# Shaping a nanobody against a STAS/SEC14 domain protein

The target, a STAS/SEC14 domain-containing protein from Desulfovibrionaceae: MAYTQIFTSKNEYLLCITDGVVDDAETFIEWALKLVAKAREARRTRILVDNRTLRLDLSPLDIITFANFLEDQGTAKLGLRLAVLSNPHNPETSRLVETALVNRSASYRSFRSQQEAQEWLLGEPLLSE

The starting nanobody: QWQLVESGGGLVQAGGSLRLSCTASGFNFIIHNFGWYRQTAGNEREWVAFIPLVEPPQYADSVKGRFTISRDNAKNTVYLQMNSLKPEDTAVYYCAAGLRAGPDDMDYWGQGTPVTVSS

Computed backbone of the complex, before any changes:
Amino acid sequence: MAYTQIFTSKNEYLLCITDGVVDDAETFIEWALKLVAKAREARRTRILVDNRTLRLDLSPLDIITFANFLEDQGTAKLGLRLAVLSNPHNPETSRLVETALVNRSASYRSFRSQQEAQEWLLGEPLLSE
Amino acid sequence: QWQLVESGGGLVQAGGSLRLSCTASGFNFIIHNFGWYRQTAGNEREWVAFIPLVEPPQYADSVKGRFTISRDNAKNTVYLQMNSLKPEDTAVYYCAAGLRAGPDDMDYWGQGTPVTVSS
Repeated sequence: MAYTQIFTSKNEYLLCITDGVVDDAETFIEWALKLVAKAREARRTRILVDNRTLRLDLSPLDIITFANFLEDQGTAKLGLRLAVLSNPHNPETSRLVETALVNRSASYRSFRSQQEAQEWLLGEPLLSE
Repeated sequence: QWQLVESGGGLVQAGGSLRLSCTASGFNFIIHNFGWYRQTAGNEREWVAFIPLVEPPQYADSVKGRFTISRDNAKNTVYLQMNSLKPEDTAVYYCAAGLRAGPDDMDYWGQGTPVTVSS
């Protein structure tokens, strides 16, 4: 029922680490709106989301409800780009979330590799680190 | 049981200022959009200001530059700062909350707070 959401500003992106459980559409919407607020406060449009220890206990209806709500609010117009490290124990749920958001014009993509996520998020390898 | 309770209304002279507050309980404040509406005698309720979750606040033309809507999620409260008040601003002011990103089709309505602007 509860989750923690921790933000760290990096040189070129905002890092969001989520741990715990999200078990309904309303909670997932709340999670997304907090992320949007933090990104705007930090003046960042590129977010690396580490959800590898977040359990998404969501039905397909919850996921559609979540995605429709965000679309109706106009979140895609914010120009945010999210690279997500998804929980390997929730592969089907993670795929449904990505599909629902991408179908609604969100710049959102799931990855297994942090390096691949960073490369996509920034449009080039992070070799100068 | 949900509630929306407006406060801060009263009598003020033209050119003055008032700040209205709307405190919400019994529903998830963070995921709701909020608006202020007003009704004068003999007229339909009219939209005044709207604060959506994501996009910038919107205002009716008659109040742009004079009124500011804001929200404080920690206090579950929405505000309407009304500056440079005119006698035409005299009305009962209502707060409303909704899940849609527009001032139409609001789900919850307050009881209203009267505002009188004397010349």

The site is largely helical. Target residues I29, L33, F69 and L78 offer hydrophobic surface, alongside polar E26, E30, R40 and Q73. The nanobody's CDR1 loop lies along the target's E26–L33 stretch, CDR2 reaches toward its R40 and L78, and CDR3 meets its F69 and Q73. Numbering is sequential along each chain, with no antibody scheme.

Structures and outcomes alike are computed rather than measured, so every verdict on binding is a prediction from a modelled interface. Each round makes substitutions in the parent, the best nanobody so far, and is compared with it.

## Around the target's E26–L33 stretch

What does L53→W do in CDR2, where leucine rests on target L33, F69 and Q73? Computed binding goes down. Tryptophan keeps L33, reaches target A37 and makes a backbone hydrogen bond to target R40, but leaves F69 and Q73. It is probably too bulky to bridge those surfaces as leucine does.

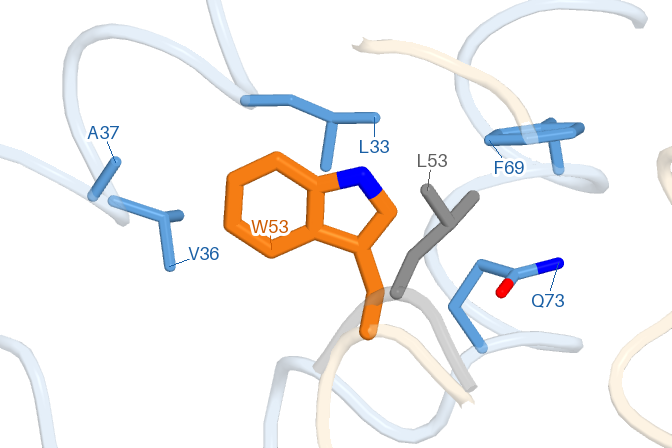
L53→W near target L33, A37, F69 and Q73, with the old side chain gray, the new one orange and target residues blue. Dashes in these pictures mark polar contacts in a single prediction; some don't hold up in repeat predictions, and the text doesn't count them.

How do N28→Y, N33→G and R100→T fare together? In CDR1, N28 hydrogen-bonds to target E26 and N33 to target Q73, while CDR3's R100 has no steady contact. The variant ranks far worse and cannot be placed reliably on the target. Losing both asparagine bonds is a plausible cause, though the substitutions cannot be separated.

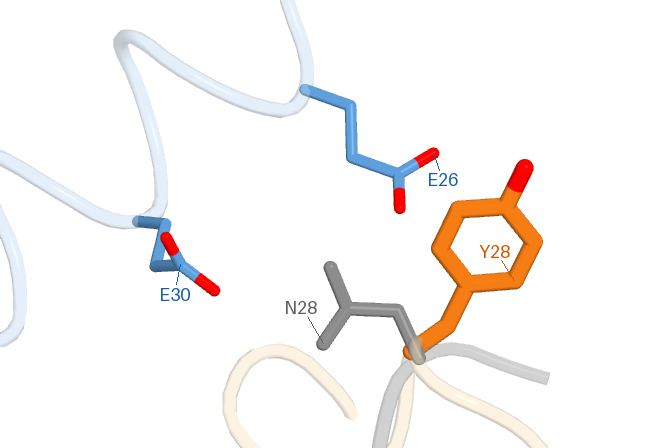
N28→Y, laid onto the parent's pose, beside target E26 and E30.

What about N28→F alone, replacing the amide that bonds to target E26? It is predicted to weaken binding greatly, again leaving the pose uncertain. With both aromatic replacements faring badly, this acidic spot seems to suit a small hydrogen-bond donor.

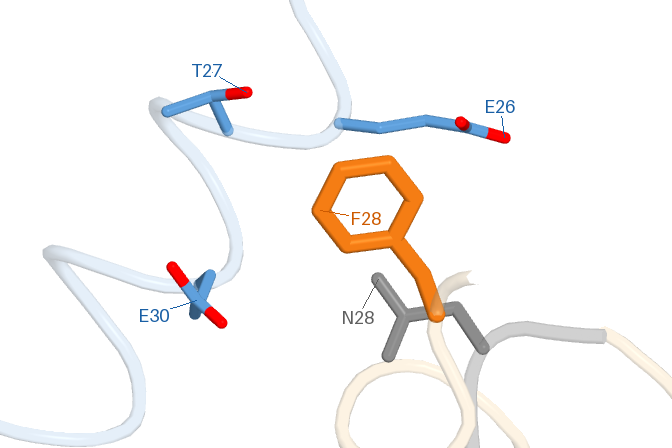
N28→F beside target E26, T27 and E30.

What follows from I30→F in CDR1, where isoleucine touches only target E30? The nanobody is predicted to bind more tightly and becomes the parent. The ring spreads across target E30, L33 and K34, likely burying more of the helix, including the nonpolar stems of its charged side chains. Binder A101 also gains packing and a backbone hydrogen bond with target D72.

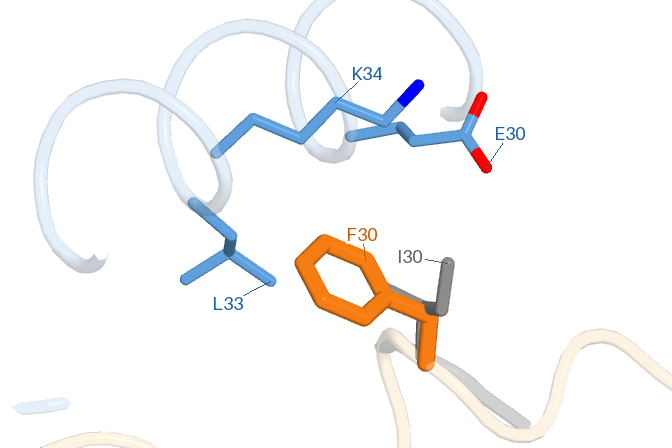
I30→F beside target E30, L33 and K34.

## Around the target's F69–L78 stretch

How does the nanobody respond to N33→P, L99→F and A101→G? Its N33 bonds to target Q73. In CDR3, L99 lies on target F69 and A101 on target D72 and Q73, both adding backbone bonds. Computed binding drops sharply, and no dependable pose emerges. Proline removes a donor, phenylalanine adds bulk and glycine adds flexibility, so any could be responsible.

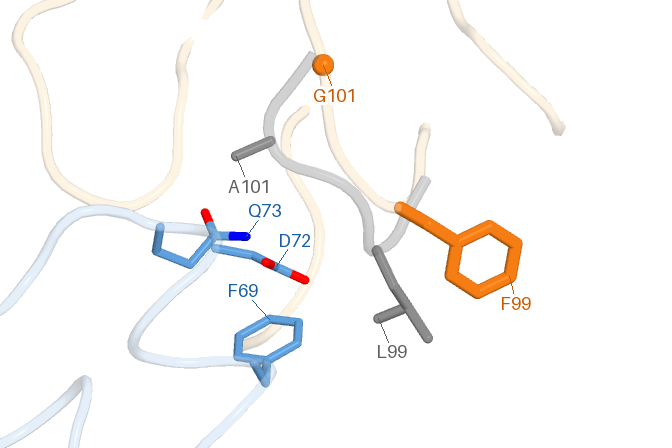
L99→F and A101→G beside target F69, D72 and Q73.

What happens with V54→W in CDR2? Valine touches target Q73, T75 and L78 and makes a backbone bond to target R40. The substitution is predicted to impair binding. Tryptophan reaches target L33 and V36 but gives up T75 and R40, and binder N28 and N33 lose their bonds to target E26 and Q73. The large ring may push the nanobody out of position.

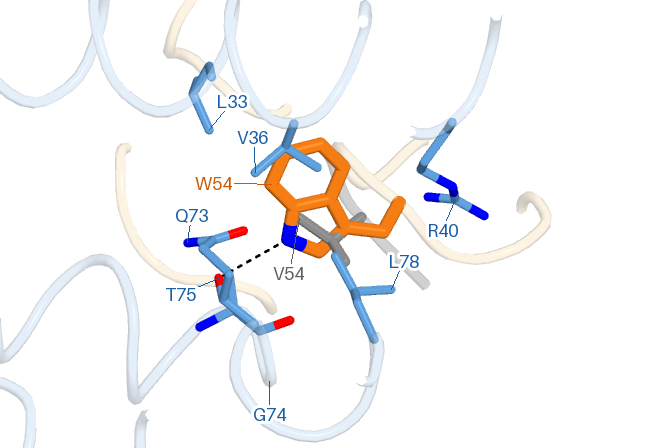
V54→W among target L33, V36, R40, Q73, T75 and L78.

Where do F34→M, E55→L and Q58→R lead? Of these binder residues, only CDR2's E55 has a steady contact, a salt bridge with target K77. Computed binding goes up, and all three are carried forward. Leucine now leans on K77, and binder R100 settles against target D72. Nonpolar contact with the lysine may be worth more than an exposed salt bridge, but no substitution can be credited alone.

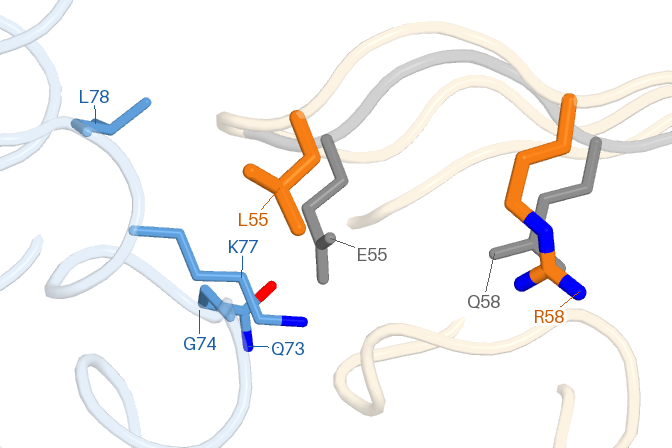
E55→L and Q58→R with target Q73, G74, K77 and L78.

## Binder position 30 and the surrounding loops

What does F30→W do, given that phenylalanine covers target E30, L33 and K34? The variant is predicted to bind more weakly. Tryptophan keeps those contacts and adds target A37, but binder R100's packing and A101's backbone bond with target D72 disappear. The larger ring may shift the nanobody at CDR3's expense.

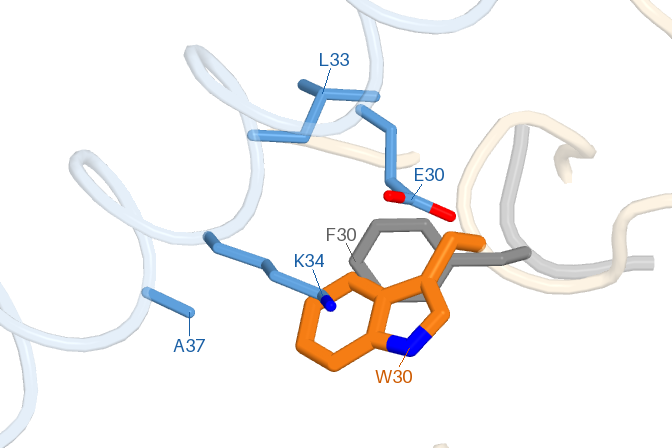
F30→W beside target E30, L33, K34 and A37.

How do F30→I, R58→K and A101→S compare with the parent? Binder F30 spans target E30, L33 and K34, R58 has no steady partner, and A101 meets target D72 and Q73. The combination ranks worse. Serine preserves alanine's contacts and lysine stays unengaged, while isoleucine only grazes E30 and L33, making the missing ring the likeliest cause.

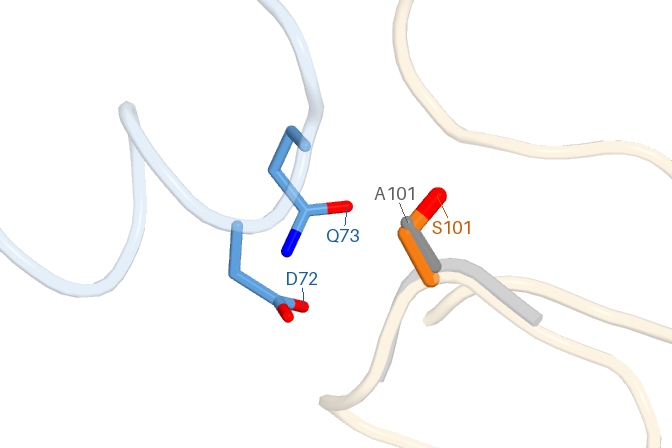
A101→S beside target D72 and Q73.

And F30→L with A101→S and D105→A? The first two alter those same contacts, and CDR3's D105 has no lasting hold on the target. Computed binding falls. Leucine just brushes target L33, serine keeps alanine's contacts, and binder R100 no longer rests against target D72. Reduced coverage of the helix is again a reasonable suspect.

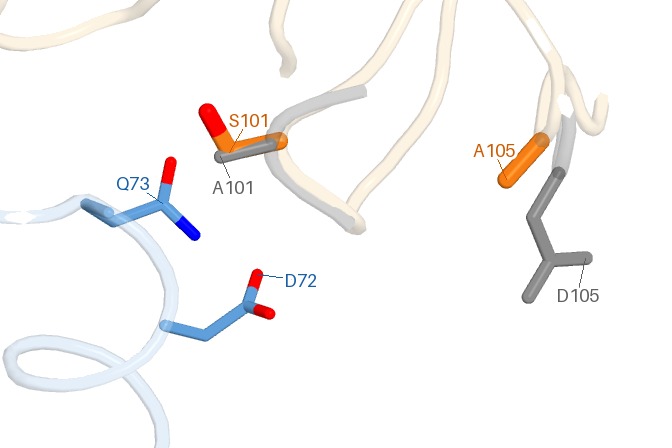
A101→S and D105→A with target D72 and Q73.

What if F30→L comes with L55→W and R100→K? Besides the ring on the helix, this replaces the leucine on target K77 and the arginine salt-bridged to target D72. The set is predicted to weaken binding. Binder L30 touches only target E30, and W55 gains target L78 and a bond to target Q73's backbone. Lysine fails to hold D72, and binder A101's bond there goes too, losses that probably outweigh the gains.

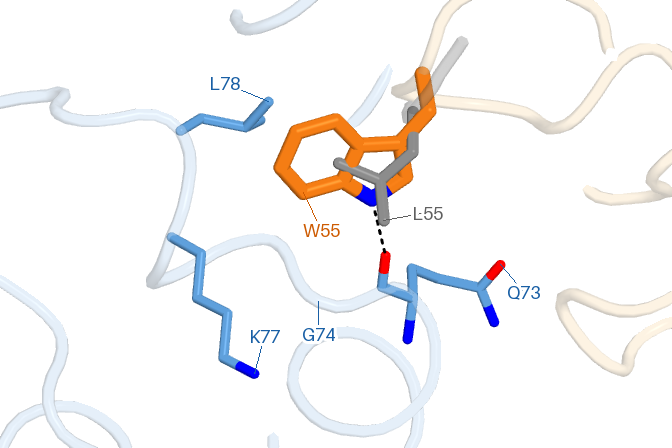
L55→W beside target Q73, G74, K77 and L78.

What comes of F30→Y, I31→L and V54→T? Next to F30 and its helix contacts, binder I31 sits on target E26, I29 and L33, while binder V54 meets target V36, R40, Q73, T75 and L78. Computed binding goes down steeply. Tyrosine keeps only target E30, and leucine loses L33. Threonine bonds to Q73's backbone but loses R40 and L78, and binder L99 leaves target F69. The hydrophobic contacts appear to loosen across all three loops.

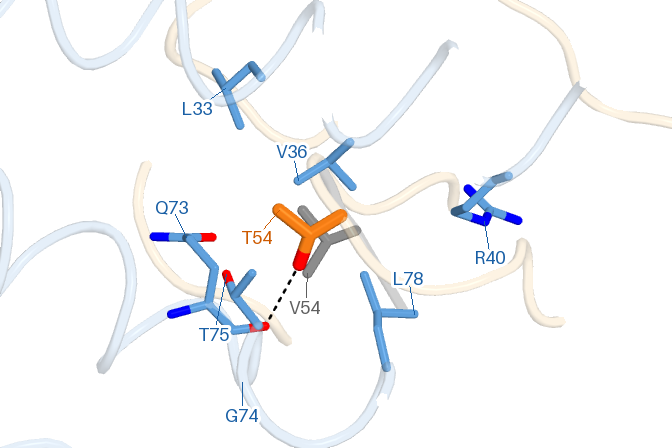
V54→T among target V36, R40, Q73, T75 and L78.

How does F30→L behave alongside A101→N and G102→S? Binder F30 covers the helix, A101 meets target D72 and Q73, and G102 has no steady contact. Predicted binding is about unchanged, and the parent stays. Leucine again skims target L33, but asparagine adds hydrogen bonds to the backbone of D72 and Q73, which may offset the lost ring.

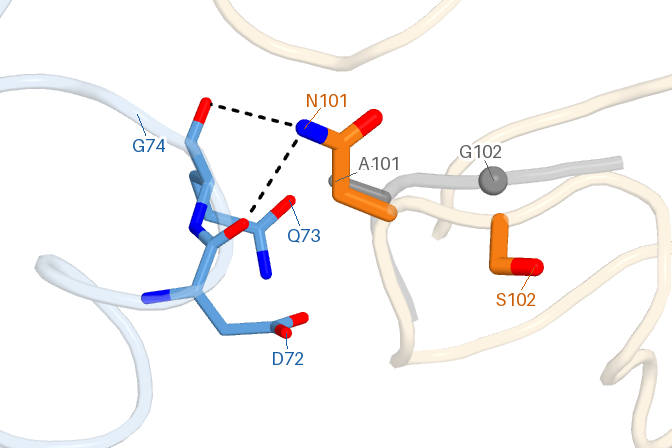
A101→N and G102→S with target D72, Q73 and G74.

What is the effect of F30→K, I31→Y and L53→V, replacing three residues that all touch target L33? The variant is predicted to bind far more weakly, with no trustworthy pose to inspect. Adding charge, enlarging one side chain and shortening another plausibly dismantles the hydrophobic cluster around L33.

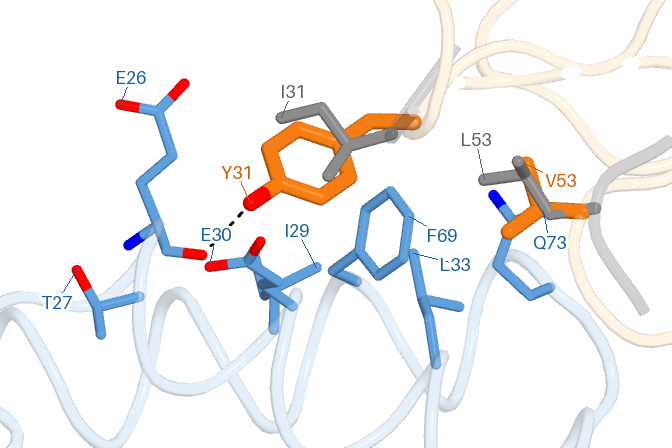
I31→Y and L53→V with target E26, I29, L33, F69 and Q73.

## The margins of CDR2 and CDR3

What do P57→D, G102→S and D105→A do, at binder positions with no steady target contact? They are predicted to improve binding and are kept. The new residues make no steady contact either, so contacts do not explain the result. An effect on loop shape or charge distribution is possible.

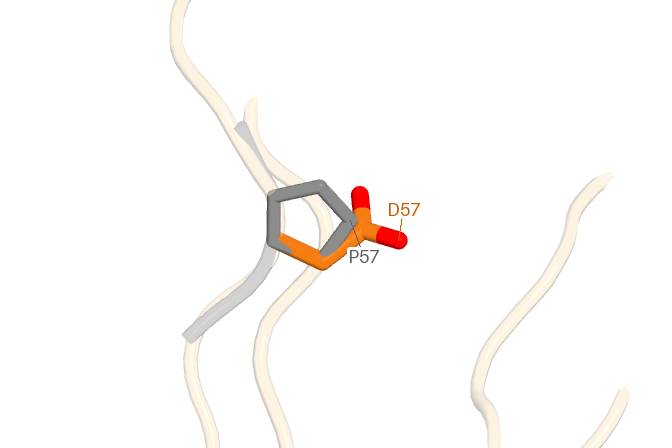
P57→D, with no target residue close enough to be drawn.

## The whole interface

The best design comes from that last round and ranks far better than the start. It carries I30→F, F34→M, E55→L, P57→D, Q58→R, G102→S and D105→A, and its interface is predicted with confidence.

Its sequence: QWQLVESGGGLVQAGGSLRLSCTASGFNFFIHNMGWYRQTAGNEREWVAFIPLVLPDRYADSVKGRFTISRDNAKNTVYLQMNSLKPEDTAVYYCAAGLRASPDAMDYWGQGTPVTVSS

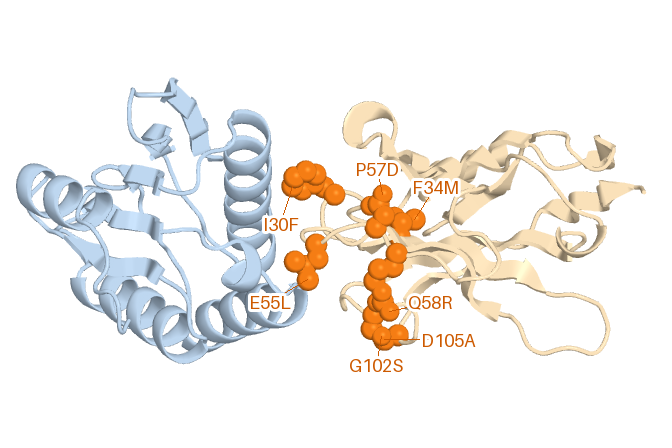
The final complex, with the target pale blue, the nanobody pale orange and side chains that differ from the start as orange spheres.

The predictions favor a closely fitted hydrophobic cluster around target L33, built from binder F30, I31 and L53. Phenylalanine suits position 30 best among the residues tried, since aliphatic side chains cover less and tryptophan seems too large. Binder V54 adds compact packing on target Q73 and L78 and a backbone bond to target R40, while binder leucines 55 and 99 rest on target K77 and F69.

Around this core, the favored partners are polar. Binder N28 bonds to target E26 and E30, N33 bonds to target Q73, and R100 forms a salt bridge with target D72. Backbone bonds from binder L99 and A101 tie CDR3 to that same stretch.

The predictions disfavor aromatic residues at binder position 28, tryptophan at 30, 53 or 54, and combinations that uncover target L33. Extra bulk that reaches a new target residue tends to lower computed binding when it costs established contacts elsewhere.